# Mutational analysis of a minibinder against the SurA PpiC domain

The target is the PpiC domain of the chaperone SurA from Ralstonia nicotianae.

Target sequence: VAQTQVRHILIKTGPTMSADDARRQLAGLRDRIVHGYDFGDAARRYSQDTSASAGGELGWVSPGQLVPEFEQAMGLLKPGEVSQPVQSQFGLHLIQVEG

Starting binder sequence: SARRRRARYYLRMALSYFLDFLEAGNAETAEAELRWFEEQEEETLEEFRDSPELQRIIRRFYRILIRLMREKIEELRRSS

Folding the sequences together gives this model.
Amino acid sequence: VAQTQVRHILIKTGPTMSADDARRQLAGLRDRIVHGYDFGDAARRYSQDTSASAGGELGWVSPGQLVPEFEQAMGLLKPGEVSQPVQSQFGLHLIQVEG
Amino acid sequence: SARRRRARYYLRMALSYFLDFLEAGNAETAEAELRWFEEQEEETLEEFRDSPELQRIIRRFYRILIRLMREKIEELRRSS
């Protein structure tokens, strides 16, 4: 019970990508996912984290291993649930707990 | 340790931003990327304020990349 299986989609913020724009983009993507668009396909196409090629899979993660904001949001999710956009220092994340 | 794994993730993200910087096509864009990068360093160091050892490693990593970024900006200025 010390580990959670999780995947995510990251849109990085930076000089050419504002937090507002990234949040809007992910909110739209979340709407598509909850209406049938495969999370893994979305991650492969849109995520800017290295996990994108694996459908966003981060595998089984332990407490303290990831960004604090990510871990807080992850802890509130039920299995299968996709989070609202969650902001970290690096940008906006969609998070899904698988087990 | 979990703290060390978190630090590695933050450094991988720093590298990811450095790679974005390398795509800048002009000095103005590159300078904006460097300013963002320096802000990221400050935020990262604050995250690890309880570990001077990890902060030292993080600062060294950022210092190396910032030096390379400044050299690239000078190249772009000469090319414009």
């Amino acid at each position: 019970v010390a580990q959670t299986q999780v995947r995510h989609i990251l849109i990085k913020t930076g000089p050419t990508m504002s937090a507002d724009d990234a949040r809007r983009q992910l909110a739209g993507l979340r709407d598509r996912i909850v209406h049938g668009y495969d999370f893994g396909d979305a991650a492969r196409r849109y995520s800017q984290d290295t996990s994108a090629s694996a459908g966003g899979e981060l595998g089984w993660v332990s407490p303290g291993q990831l960004v604090p904001e990510f871990e807080q949001a992850m802890g509130l999710l039920k299995p299968g649930e996709v989070s609202q956009p969650v902001q970290s220092q690096f940008g906006l994340h969609l998070i899904q707990v698988e087990g | 340790s979990a703290r060390r794994r978190r630090a590695r993730y933050y450094l991988r993200m720093a590298l990811s931003y450095f790679l974005d910087f390398l795509e800048a096509g002009n000095a103005e864009t590159a300078e904006a990327e460097l300013r963002w990068f320096e802000e990221q360093e400050e935020e990262t160091l604050e995250e690890f304020r309880d570990s001077p050892e990890l902060q030292r490693i993080i600062r060294r990593f950022y210092r190396i990349l910032i030096r390379l970024m400044r050299e690239k900006i000078e190249e772009l200025r000469r090319s414009s």

All structures and mutational effects described here come from computation, and none has been measured experimentally.

## Design 1

A7->L + Y17->Q + W36->F + Q40->E greatly underperforms the starting sequence in silico. No reliable binding mode is predicted for the variant. Originally, binder Y17 lies against target F90 and hydrogen-bonds to the backbone of target T13 and F90. Binder W36 covers target T13 to P15, Q40 bonds to target Q89, and A7 has no stable contact. Glutamine may lack the reach of Y17, although its effect cannot be separated from the others.

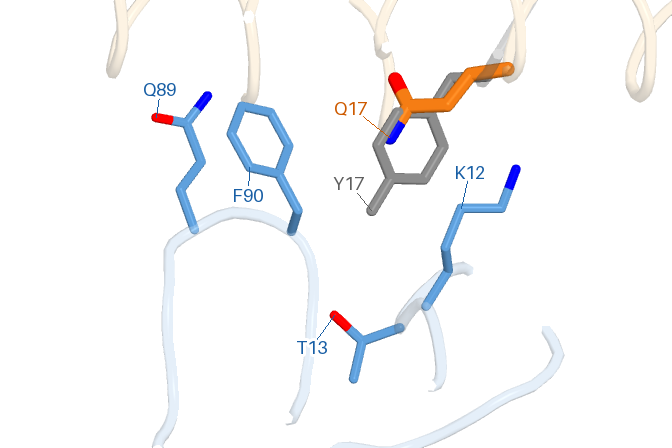
Binder Y17->Q, overlaid on the parent pose, with the old side chain gray, the new one orange and target K12, T13, Q89 and F90 blue. Here and below, any dashes link polar atoms that lie close in one sampled model; the text goes by what most predictions agree on, which may be fewer bonds.

## Design 2

Y10->F performs on a par with the parent sequence and is not adopted. Phenylalanine keeps the contacts with target V67, Q89 and F90, suggesting that the hydroxyl is dispensable. Elsewhere, binder R12 gains a salt bridge to target D49, while binder Y17 loses its packing against target F90.

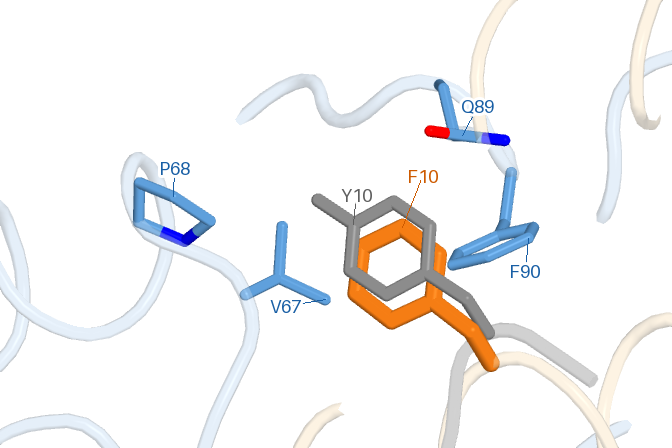
Binder Y10->F with target V67, P68, Q89 and F90.

## Design 3

A2->P outperforms the parent sequence in silico and is carried forward. At the start of helix 1, alanine touches target G64, whereas proline also reaches target Q65. Binder Y9 additionally settles against target D49. Proline is well tolerated in the first turn of a helix, and its rigid ring probably offers this target loop more surface.

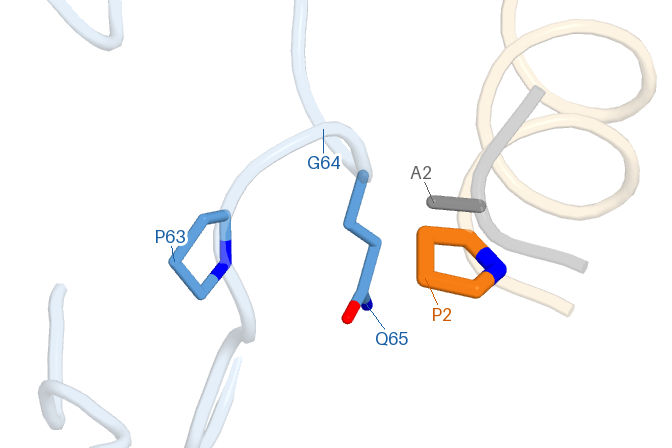
Binder A2->P beside target P63, G64 and Q65.

## Design 4

R6->K + Y9->H + R12->S + W36->F underperforms the new parent sequence by a wide margin. Binder K6 stays on the target loop but lacks arginine's salt bridge to target E71. H9 touches only target L66, where tyrosine engaged target D49, V67 and F90. S12 keeps a hydrogen bond to target T50 without the D49 salt bridge, and F36 loses target T13. The loss of charge pairs and aromatic packing along helix 1 plausibly outweighs the contacts gained elsewhere.

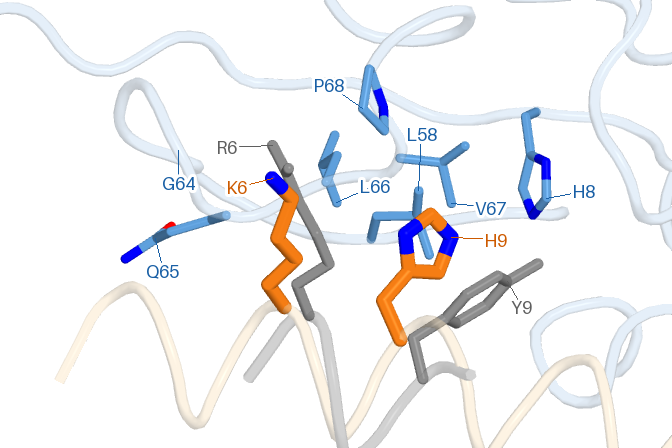
Binder R6->K + Y9->H with target H8, L58 and G64 to P68.

## Design 5

P2->K + R12->F + E43->D strongly underperforms in silico. Binder K2 retains target G64 but loses Q65, and F12 gives up arginine's bonds to target D49 and T50, a polar patch that seems ill suited to a phenyl ring. On helix 2, the shorter D43 only grazes target Q89. Any of these losses could contribute.

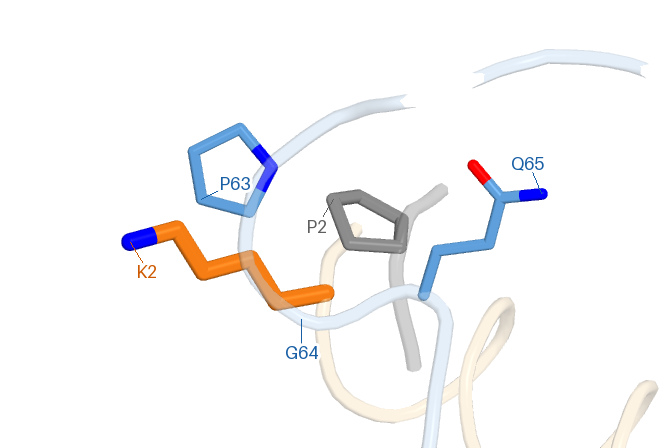
Binder P2->K beside target P63, G64 and Q65.

## Design 6

With Y9->L + S16->G + E33->Q + E47->D, the design falls far below the parent sequence. Its placement on the target is uncertain, so only the former contacts can be read. Binder Y9 engaged target D49, V67 and F90, S16 bonded to target K12, and E33 and E47 touched target P15 and P68, respectively. Leucine cannot supply tyrosine's hydrogen bond, and glycine may also destabilize helix 1.

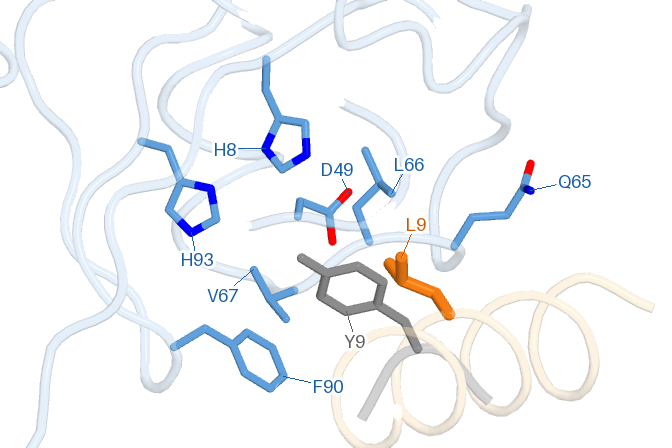
Binder Y9->L amid target residues including D49, L66, V67 and F90.

## Design 7

R5->D + S16->T + E43->I also underperforms severely, and no dependable complex is modelled. In the parent, binder R5, S16 and E43 meet target Q65, K12 and Q89, respectively. The charge reversal at position 5 or crowding by the branched threonine could be responsible, but the contacts cannot settle this.

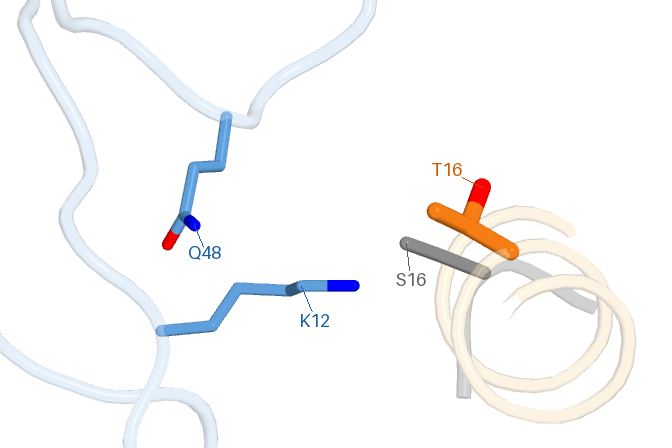
Binder S16->T, superimposed on the parent pose, with target K12 and Q48.

## Design 8

P2->A + R12->I + Y17->I + W36->F greatly underperforms the parent sequence. Binder A2 only brushes target P63 and G64, and both I12 and the unchanged Y9 lose target D49. I17 lies against target K12 and F90 but cannot reproduce tyrosine's hydrogen bonds to the target backbone. Because F36 still covers target T13 to P15, the lost polar bonds and the removal of proline are the likelier causes.

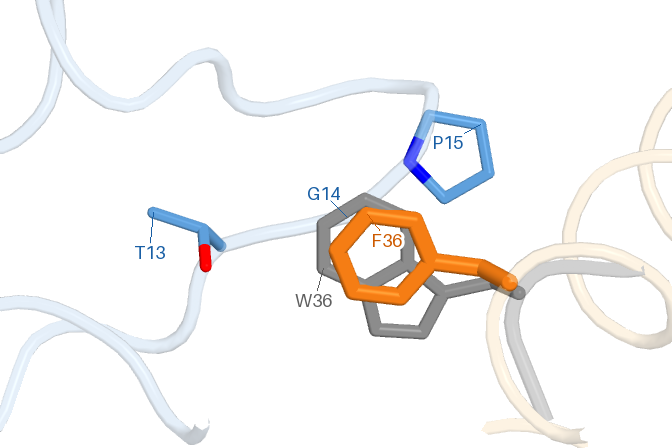
Binder W36->F with target T13, G14 and P15.

## Design 9

R6->K + R12->W + A32->F + T44->V underperforms heavily in silico, leaving the binder's position unresolved. The parent uses R6 to bond to target G64, L66 and E71, R12 to reach target D49 and T50, and T44 to bond to target Q89. Tryptophan and valine remove a charge and a hydroxyl from these sites, while phenylalanine may be too large where binder A32 meets target P15.

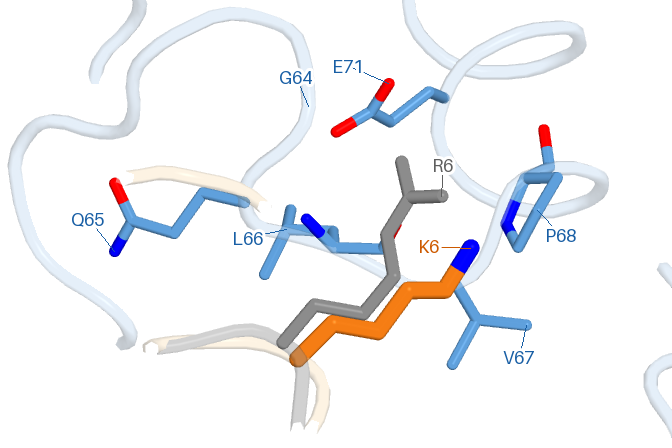
Binder R6->K, laid onto the parent pose, with target G64 to P68 and E71.

## Design 10

The single mutation R70->E underperforms the parent sequence. This helix 3 position has no persistent target contact with either side chain. Nevertheless, binder R6 loses its packing against target L66, and binder Y9 disengages from target D49. The charge reversal may act indirectly, but no local contact explains how.

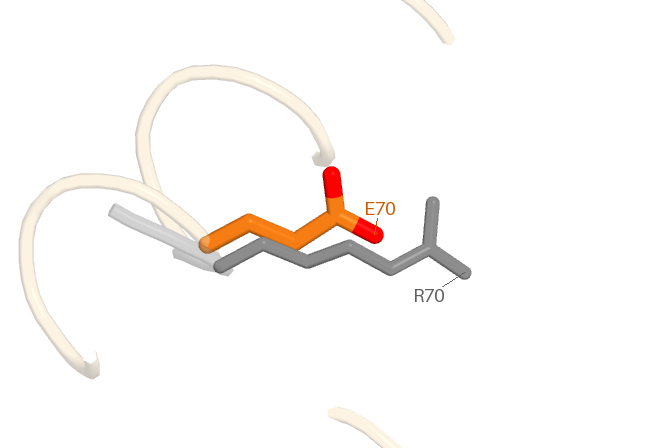
Binder R70->E, with no target residue near enough to be drawn.

## Design 11

P2->V + E43->Y + E47->I underperforms by a large margin, and the complex cannot be modelled with confidence. In the parent, binder P2 rests on target G64 and Q65, E43 on target Q89 and E47 on target P68. Losing the favorable proline may contribute, although these contacts do not account for so large a decline.

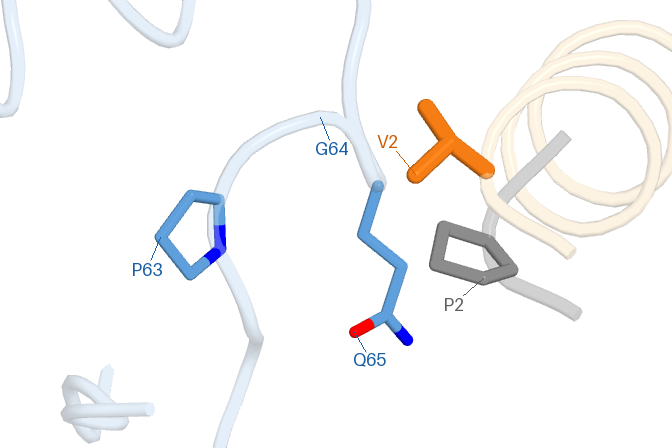
Binder P2->V beside target P63, G64 and Q65.

## Design 12

T44->S roughly matches the parent sequence in silico and is not retained. Serine preserves the hydrogen bond to target Q89, so threonine's methyl group appears unnecessary. Helix 1 contacts shift with little net effect: binder R5 gains a bond to the backbone of target P63, for example, while binder R6 no longer lies against target L66.

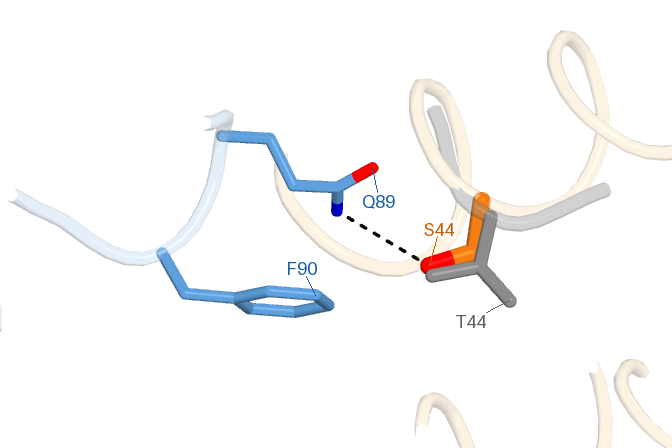
Binder T44->S with target Q89 and F90.

## Design 13

R6->M + Y9->E + S16->F + E33->D underperforms drastically and yields no trustworthy binding geometry. Methionine cannot form the salt bridge of binder R6 to target E71, and phenylalanine lacks the hydroxyl that S16 offers target K12. E9 would replace an aromatic ring with a negative charge near target D49, which is probably repulsive. The effect of shortening binder E33 beside target P15 is unknown.

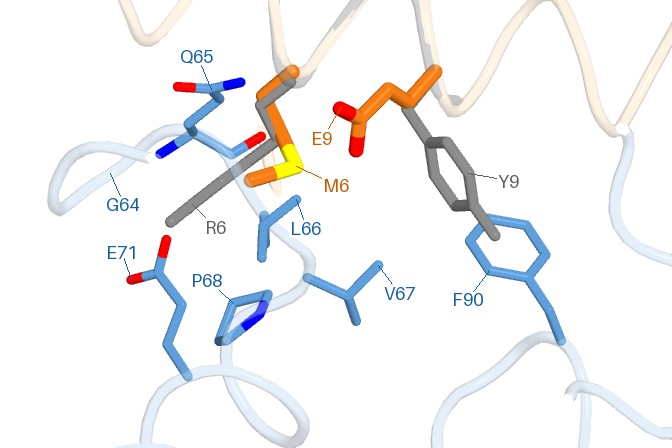
Binder R6->M + Y9->E, overlaid on the parent pose, with target G64 to P68, E71 and F90.

## Design 14

G25->E + E47->V + R67->E outperforms the parent sequence in silico, and all three mutations are carried forward. Binder positions 25, in a loop, and 67, in helix 3, have no stable target contact before or after. V47 only skims target P68 and Q89, whereas glutamate rested against P68. The contacts therefore do not explain the gain, which might reflect altered charge distribution or folding.

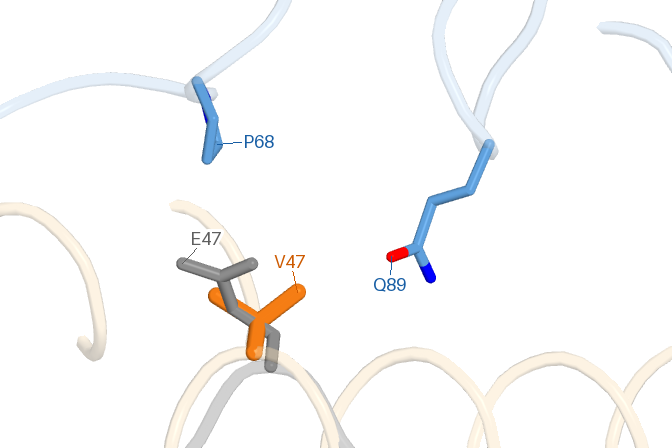
Binder E47->V with target P68 and Q89.

## Design 15

R5->W + Q40->K + V47->A underperforms the updated parent sequence. Binder W5 still touches target Q65 but loses arginine's hydrogen bonds to it and to the backbone of target L58 and W60. K40 keeps only the bond to the backbone of target Q89, and A47 has no lasting contact. A new bond from binder W36 to the backbone of target T13 apparently does not compensate.

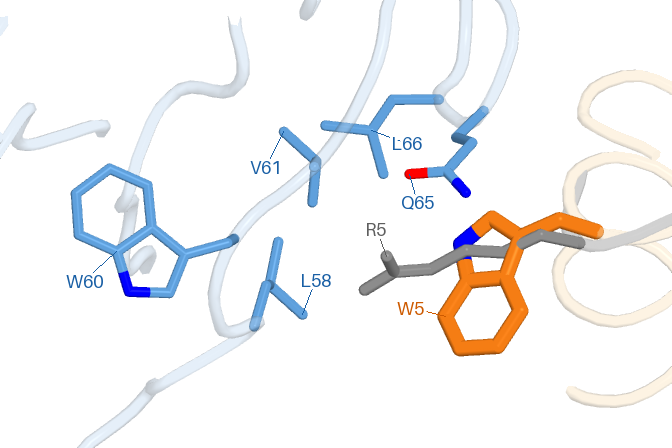
Binder R5->W with target L58, W60, V61, Q65 and L66.

## Design 16

R5->K + E33->W + W36->F + E43->L outperforms in silico and becomes the parent sequence. Binder K5 stays against target Q65 without arginine's hydrogen bonds, so these seem inessential. W33 retains the contact with target P15, F36 covers target G14 and P15 but no longer T13, and L43 remains against target Q89. The backbone of binder Q40 loses its bond to target Q89. More nonpolar surface against the target's P15 ring and Q89 side chain may explain the gain, but no mutation is tested alone.

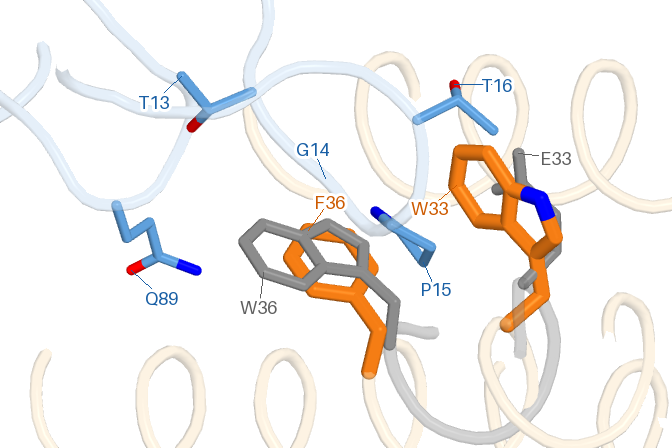
Binder E33->W + W36->F with target T13 to T16 and Q89.

## Design 17

R6->I + Y10->D + Q40->N greatly underperforms the parent sequence. Binder I6 touches target Q65 and L66 but loses the backbone hydrogen bonds and the salt bridge to target E71. D10 retains only target F90, and both it and binder Y9 lose target V67. Since N40 still bonds to target Q89, the damage probably arises in helix 1, where a carboxylate now faces a largely hydrophobic patch.

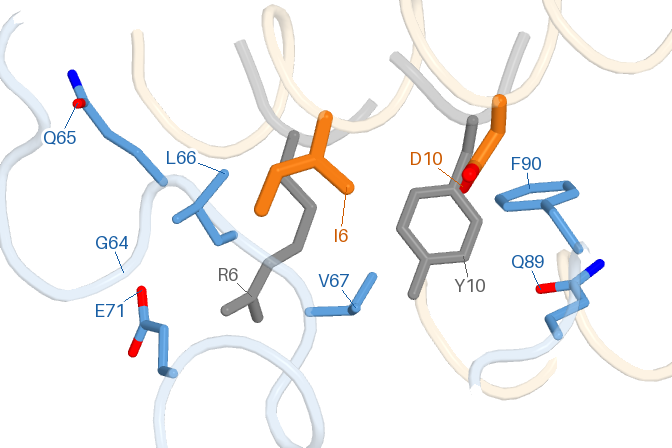
Binder R6->I + Y10->D with target G64 to V67, E71, Q89 and F90.

## Design 18

Y10->Q + W33->P + Q40->V underperforms sharply in silico, with no credible docked arrangement. The mutations remove the binder ring that covered target V67, Q89 and F90, the indole beside target P15 and the amide that bonded to target Q89. Proline at position 33 may also distort helix 2.

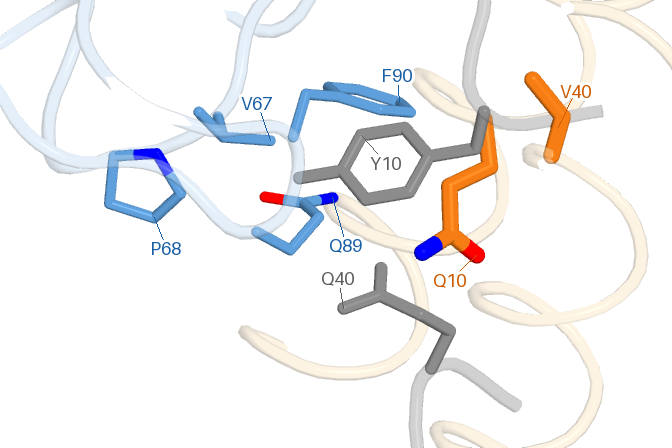
Binder Y10->Q + Q40->V with target V67, P68, Q89 and F90.

## Final sequence and target preferences

Design 16 is the best overall. It far outperforms the starting sequence in silico, has a confidently predicted interface, and carries A2->P + R5->K + G25->E + E33->W + W36->F + E43->L + E47->V + R67->E.

Final binder sequence: SPRRKRARYYLRMALSYFLDFLEAENAETAEAWLRFFEEQEELTLEVFRDSPELQRIIRRFYRILIELMREKIEELRRSS

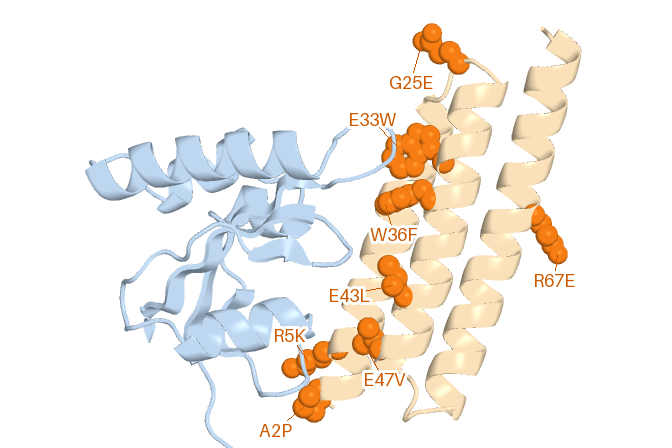
The final complex, with the target pale blue, the binder pale orange and side chains that differ from the start as orange spheres.

The predictions favor a binder whose first helix covers the target's hydrophobic residues and flanks them with polar bonds. Aromatic rings at binder positions 9 and 10 cover target V67 and F90, while M13 meets target L10, K12 and F90. Y9 also bonds to target D49, whereas position 10 accepts phenylalanine. On one side, binder R6 engages the backbone of target G64 to L66 and pairs with target E71, and proline at position 2 fits the same loop. On the other, binder R12 bonds to target T50, S16 and D20 hold target K12, and Y17 bonds to the backbone of target T13 and F90.

On helix 2, the predictions favor A32 with aromatic residues at positions 33 and 36 around target P15. Target Q89 is served by an amide at binder position 40, leucine at 43 and a hydroxyl at 44, from either threonine or serine.

The models disfavor designs that replace binder R6, Y9, R12, S16 or Y17, or remove the ring at position 10, although this evidence comes from combined mutations. Added negative charge away from the interface is best judged site by site: it accompanies a predicted gain at binder positions 25 and 67 but is disfavored at position 70.